A phenylalanine sits at the very tip of our target, an Enterocin A Immunity family protein from Bacillota. Its ring ends a loop beside a helical surface of arginines and hydrophobic side chains, and a 77-residue minibinder lays its first two helices across this site. All structures and changes in binding described here are computed, not measured.

The target: MSRKKKRMLEENALLARAYDLILNKETAEDERIKLVEFKNAVEDRKDFELQTMKLARGLRLLALSKFNNKKNLSPEVGKLYMDISSTGFF

The starting binder: MLTLRALVIHITKQLDKLRRAAEAGKASLTALKRGSEDTIGLINIVKNGDLEEAERANALRRLNRSLKTLTEAVAAS

The two are predicted to dock like this:
């Protein structure tokens, strides 16, 4: 499998995952807003890597804010954050 | 569910990576500022979080090291 095709498949998978979480009733509204911004930017053909970095930081800031208030990211959004931020983006 | 322990471990590893990039002169000003802000936020949570004392002490030591390096790098920019 070519690198370009593998990258396209990975990008499509992340976008599909974002769609699923936007529709998930457990997703908090502040989390949903970040996911919609990501979805719209990717569909507007903006740089996928840059938008993923923005999403990761947006979710990190929400995670920190929620822990400061003794709350958590919703379960699947928390898992998404861990998956997309494993490469250390700031 | 993303626990405090998991978040601390995860972000601390990412901040260690950023600190090393800063020491090598390879971190952008944007990343240094964002990393500094996120380090401060995590320090505050760790101080008051439900962690074992040894885990808290280790996390604070690493986070304070990262904060020092990152803030010095921002000041030097």
């Amino acid at each position: 499998m070519s690198r370009k095709k593998k990258r396209m498949l990975e990008e499509n998978a992340l976008l599909a995952r974002a769609y699923d979480l936007i529709l998930n009733k457990e997703t908090a509204e502040d989390e949903r807003i970040k996911l919609v911004e990501f979805k719209n930017a990717v569909e507007d053909r903006k740089d996928f890597e840059l938008q993923t970095m923005k999403l990761a930081r947006g979710l990190r800031l929400l995670a920190l804010s929620k822990f400061n208030n003794k709350k958590n990211l919703s379960p699947e959004v928390g898992k998404l954050y861990m998956d997309i931020s494993s490469t250390g983006f700031f | 569910m993303l626990t405090l322990r998991a978040l601390v471990i995860h972000i601390t590893k990412q901040l260690d990576k950023l600190r090393r990039a800063a020491e090598a002169g390879k971190a952008s000003l944007t990343a240094l500022k964002r990393g500094s802000e996120d380090t401060i936020g995590l320090i505050n949570i760790v101080k008051n979080g439900d962690l074992e004392e040894a885990e808290r002490a280790n996390a604070l030591r690493r986070l304070n090291r990262s904060l020092k390096t990152l803030t010095e790098a921002v000041a030097a920019s």

Each design is compared with the reference, meaning the best binder so far. Residues belong to the binder unless marked as the target's.

Imagine a design that differs from the start only by A6L. How would its affinity compare? It is predicted to be roughly unchanged. Ala6, in the first helix, only grazes target Met82, and the longer leucine finds no lasting contact.

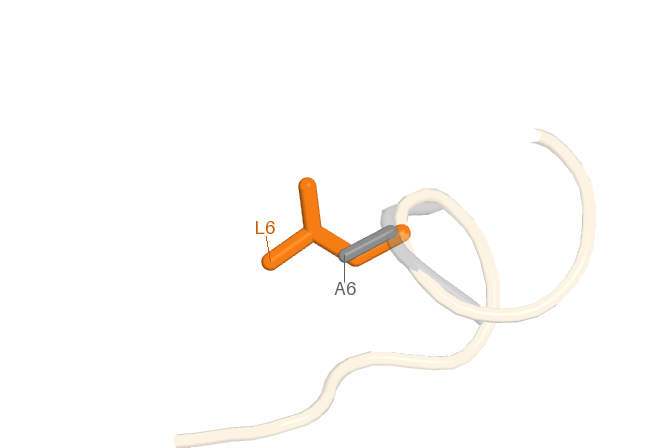
A6L, with the old side chain gray and the new one orange; target residues, blue in other close-ups, are too distant to be drawn. In every panel, a dashed line is a polar contact in that particular model; the text goes by what most predictions agree on, which may be fewer bonds.

How does binding shift, if at all, with D38Q? The prediction shifts downward. From the second helix, Asp38 forms salt bridges with target Arg57 and Arg60. Neutral glutamine still hydrogen-bonds to the latter, but the bridges go, as does the one from neighboring Glu37. Negative charge appears to matter here.

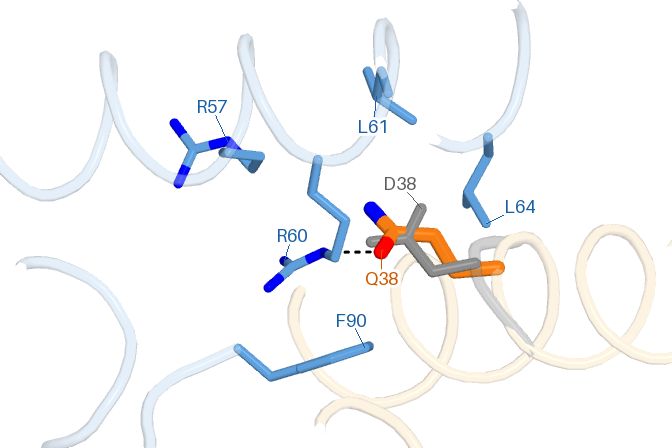
D38Q with target Arg57, Arg60, Leu61, Leu64 and Phe90.

Would dropping L15F from the panel mean missing a better binder? No, predicted binding declines. Both leucine and phenylalanine reach target Phe90 from the first helix, though Gln14 loses touch with target Gly88. The rigid ring may disturb the fit along that loop.

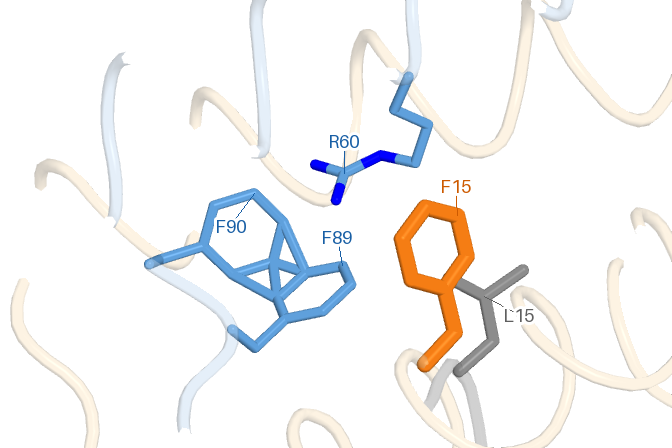
L15F with target Arg60, Phe89 and Phe90.

Suppose the only mutation is R34N. How does affinity compare? It is predicted to be higher, and this design becomes the reference. Arg34, in the second helix, holds a positive charge close to target Arg57. Asparagine hydrogen-bonds to that arginine instead and still touches target Phe90. Relief from repulsion is the likely benefit.

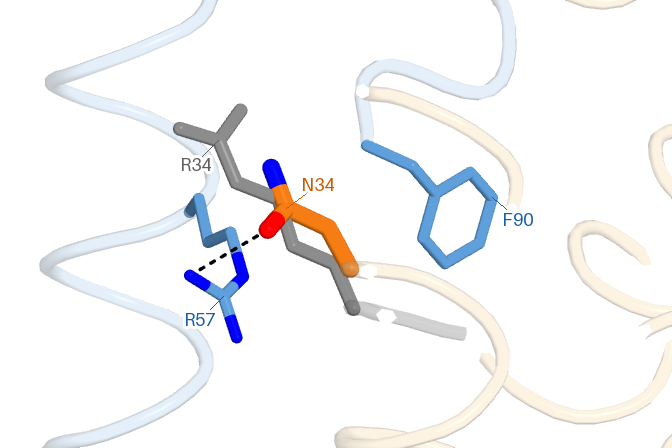
R34N with target Arg57 and Phe90.

What happens to binding with L15F and E37R together? It falls sharply in the prediction. Position 15 stays against target Phe90, while position 37 trades its salt bridge with target Arg57 for a like charge, and Asn34 loses its hydrogen bond there. The reversal probably adds to the cost of L15F, though it is not tested alone.

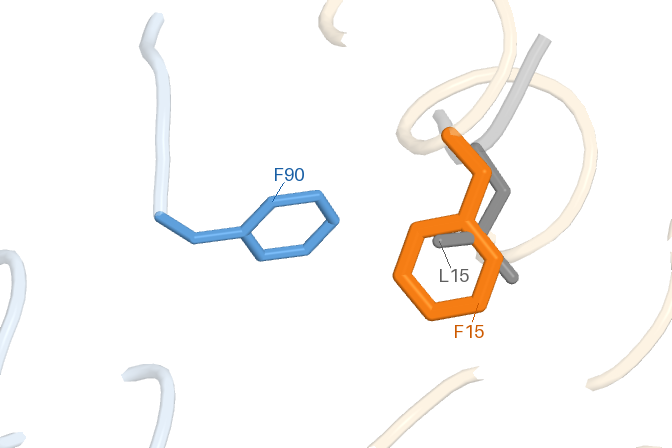
L15F, from the pair with E37R, beside target Phe90.

Would we overlook a better binder by skipping Q14F? No, modelled binding weakens. Gln14, in the first helix, hydrogen-bonds to the backbone of target Ser86 and Gly88. Phenylalanine rests against target Arg60 and Phe90 but cannot make those bonds, and its packing seems a poor substitute.

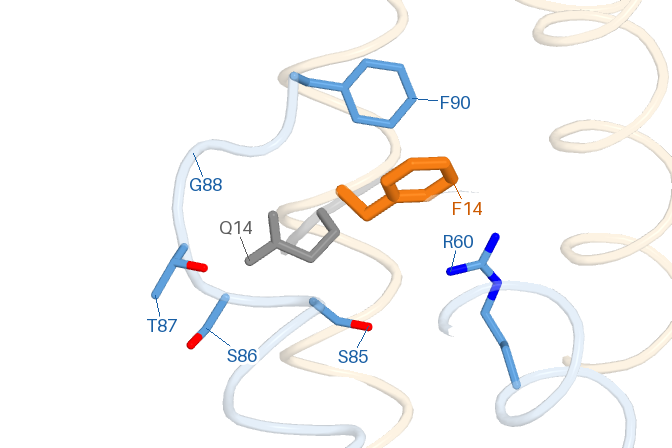
Q14F with target Arg60, Ser86, Gly88 and Phe90 among its neighbors.

Picture the reference with just L7F added. Where does its affinity stand? Higher, by prediction, so the mutation carries forward alongside R34N. Leu7, in the first helix, touches target Ala63 and Phe67. Phenylalanine keeps these and also reaches target Arg60, Leu64 and Tyr81, apparently filling a largely hydrophobic hollow that leucine leaves partly empty.

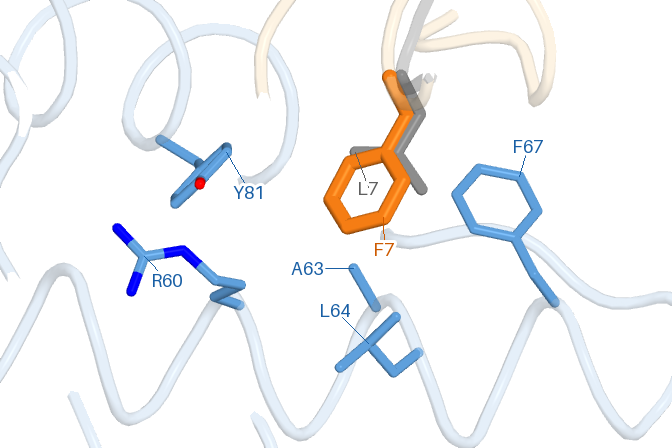
L7F with target Arg60, Ala63, Leu64, Phe67 and Tyr81.

Does H10W move binding either way? Predicted binding drops steeply. His10, in the first helix, lies against target Met82 and hydrogen-bonds to target Ser85. With tryptophan, the binder cannot be placed reliably, so its new contacts are unknown. The double ring may simply be too large.

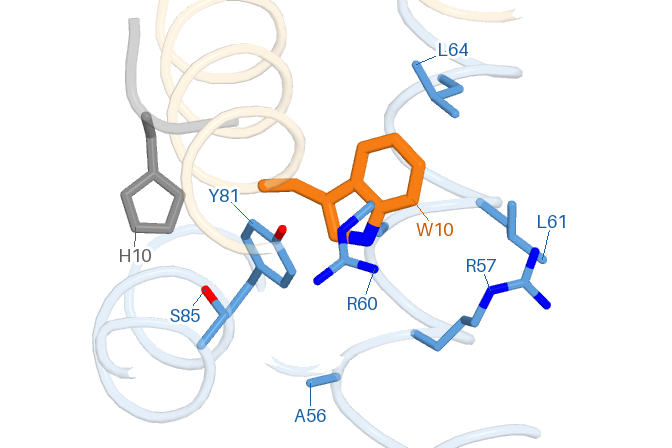
H10W laid onto the earlier design's pose, with target residues including Arg60, Tyr81 and Ser85.

Would leaving out N34E cost us a better binder? No, it is expected to bind about the same. Glutamate gains a salt bridge to target Arg57 but gives up asparagine's contact with target Phe90. This suggests that removing the positive charge at position 34 matters more than adding a negative one.

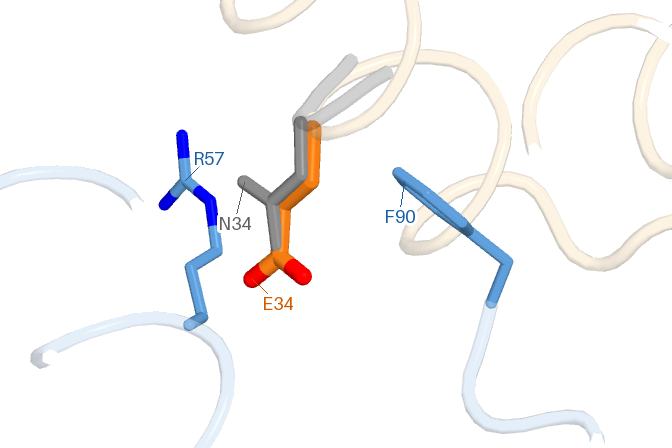
N34E with target Arg57 and Phe90.

Take a design that differs only by N44S. How does it compare? Its computed affinity is similar. Asn44, in the second helix, has no stable partner on the target, and serine merely brushes target Asn68, so little seems to be at stake.

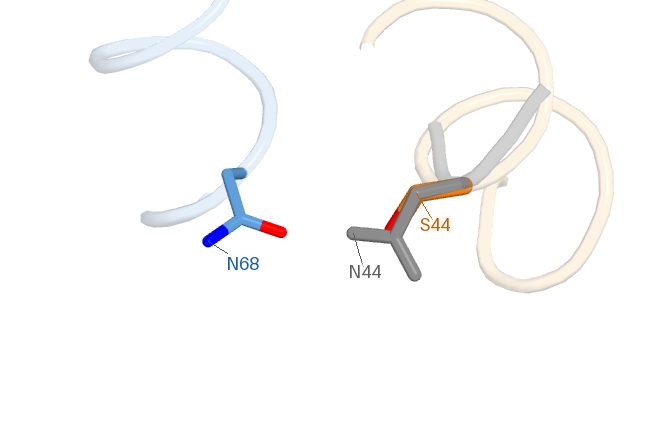
N44S beside target Asn68.

How does binding respond to L2Y combined with H10Y? The prediction shifts far downward. In the binder's opening loop, Tyr2 keeps leucine's contacts with target Gly78 and Met82 but loses the backbone hydrogen bond to target Asn72. Tyr10 retains histidine's contacts and adds hydrogen bonds to the backbone of target Met82, Ser85 and Ser86. Elsewhere, Met1 slips off target Asn72 and Phe7 off target Arg60. The larger rings may unsettle the fit, but neither mutation can be blamed individually.

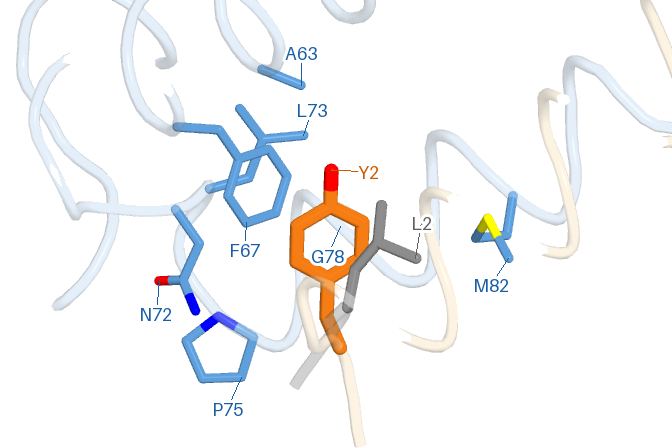
L2Y, from the pair with H10Y, with target residues including Asn72, Gly78 and Met82.

If I45E comes off the panel, do we miss a better binder? No, predicted binding is about level. Ile45, in the second helix, touches target Phe67 and Asn68. Glutamate keeps both, hydrogen-bonds to the latter's backbone and reaches target Leu64. The cost of partly burying a charge may cancel those gains.

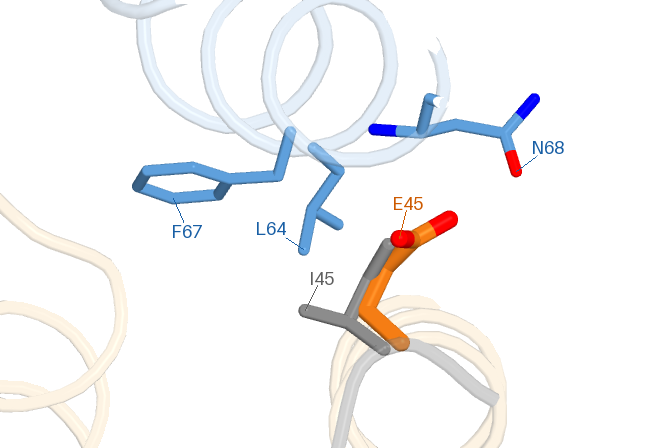
I45E with target Leu64, Phe67 and Asn68.

Imagine making I11V and I45V at once. How would affinity compare? It is predicted to be higher, and both valines join the reference. Ile11, in the first helix, presses against target Arg60 and Tyr81, which Val11 only skims. Position 45 moves from target Phe67 and Asn68 to target Leu64. Meanwhile, Gln14 regains hydrogen bonds to the backbone of target Ser86 and Gly88, and Asn34 its bond to target Arg57. Smaller side chains may let the helices settle, though the credit belongs to the pair.

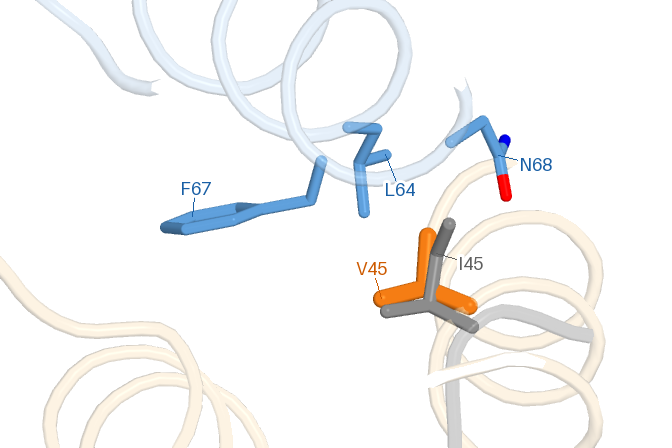
I45V, from the pair with I11V, beside target Leu64, Phe67 and Asn68.

On this new reference, does N34E shift binding? Not appreciably, in the prediction. A salt bridge replaces the hydrogen bond to target Arg57, while contact with target Phe90 and the bonds from Gln14 to the target's backbone are lost. The exchange again looks even.

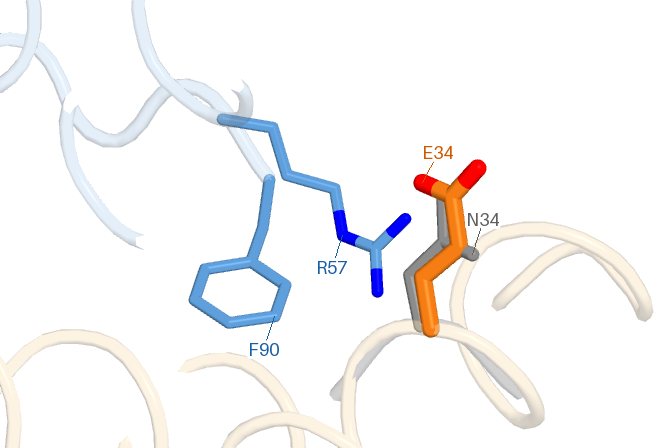
N34E in the valine-bearing design, with target Arg57 and Phe90.

Would passing over L15M mean losing a better binder? No, its modelled binding is much the same. Methionine leans on target Phe90 just as leucine does. Its flexible chain may adapt to a space that suits phenylalanine's ring less well.

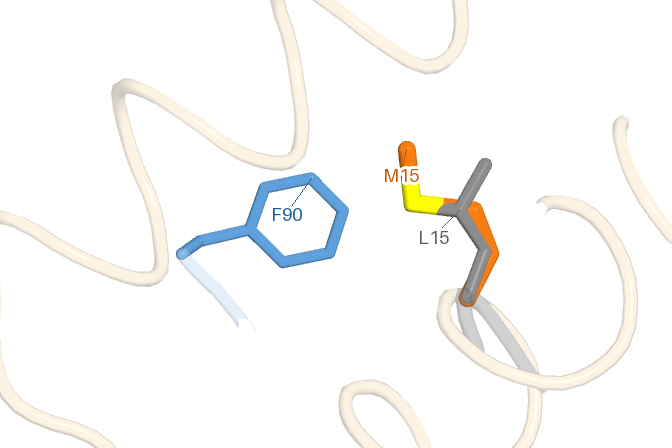
L15M beside target Phe90.

Consider A31E on its own. Where does affinity land? Close to the reference, by prediction. At this position in the second helix, both alanine and glutamate make only glancing contact with target Phe90, and the new charge finds no partner.

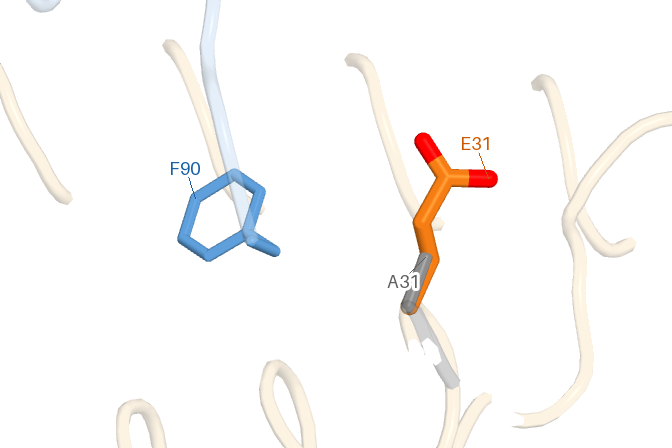
A31E beside target Phe90.

Which way, if any, does binding go with H10Y plus D38R? Predicted binding falls a long way, and no trustworthy arrangement of the complex emerges. In the reference, His10 sits against target Tyr81 and Met82 and hydrogen-bonds to target Ser85, while Asp38 bridges target Arg57 and Arg60. Arg38 would plausibly repel those arginines, and Tyr10 may crowd its site, but their effects cannot be separated.

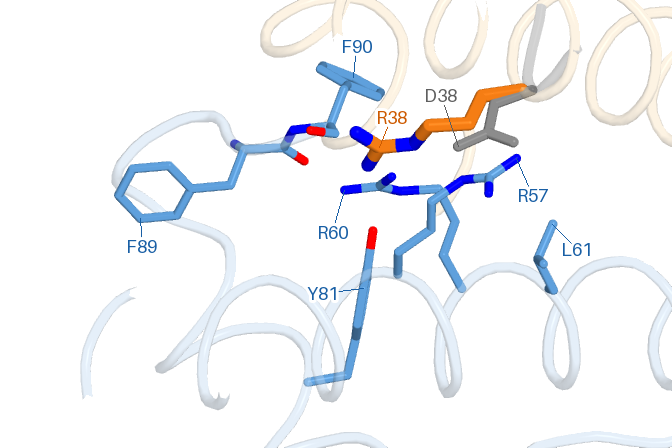
D38R, from the pair with H10Y, laid onto the earlier design's pose near target residues including Arg57 and Arg60.

Is a better binder lost if we set L4V aside? No, it is expected to bind about as well. Early in the first helix, leucine and valine both reach target Phe67, so the smaller hydrophobic side chain seems sufficient.

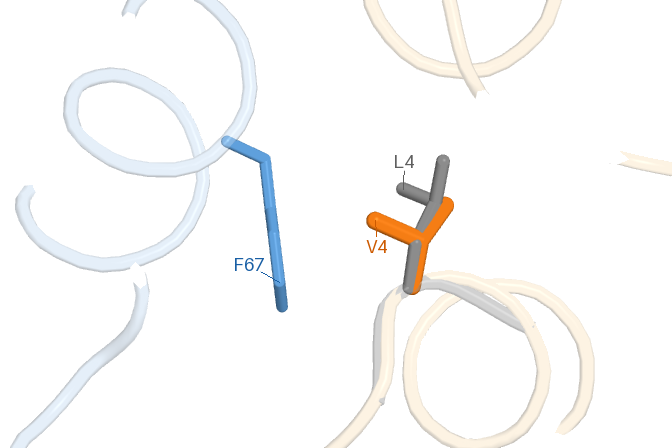
L4V beside target Phe67.

Suppose a design differs only by Q14E. How does its affinity compare? It is predicted to be roughly unchanged. Glutamate loses the hydrogen bond to the backbone of target Ser86 but still bonds to that of target Gly88 and touches target Phe90. Being polar and shaped like glutamine, it seems to preserve enough of the fit.

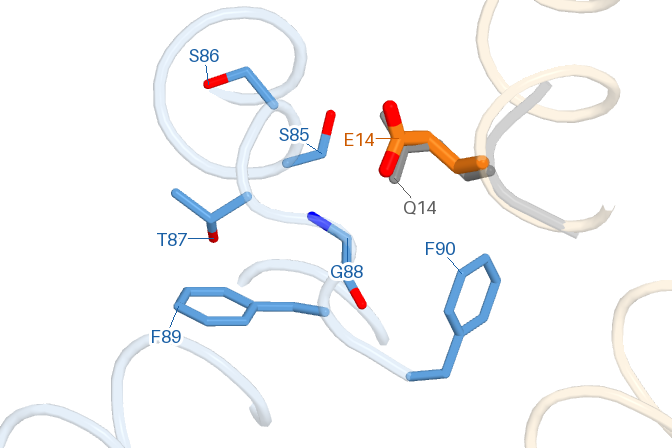
Q14E with the target stretch from Ser85 to Phe90.

The best design overall carries L7F, I11V, R34N and I45V. It is predicted to bind far better than the start, with a confidently modelled interface.

Its sequence: MLTLRAFVIHVTKQLDKLRRAAEAGKASLTALKNGSEDTIGLINVVKNGDLEEAERANALRRLNRSLKTLTEAVAAS

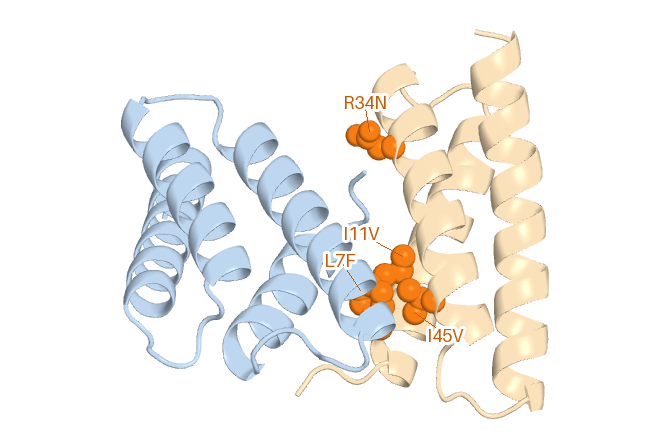
The whole final complex, with the target pale blue, the binder pale orange and the side chains that differ from the start as orange spheres.

So what does this target want from a binder? Opposite target Arg57 and Arg60, the predictions favor acidic side chains at positions 37 and 38, with the clearer evidence for Asp38, and asparagine or glutamate at 34. They favor phenylalanine at 7, nestled among target Ala63, Leu64, Phe67 and Tyr81, and compact valines at 11 and 45, taken together. Along the target's tail, they prefer glutamine or glutamate at 14 to bond with the backbone, and leucine or methionine at 15 against target Phe90. His10 and Leu2 are worth keeping for their contacts around target Met82.

The predictions argue against positive charge facing the target's arginines, larger rings at 10, and phenylalanine at 14 or 15. Among the positions tried, extra aromatic bulk is favored only at 7, where the target appears to have room for it.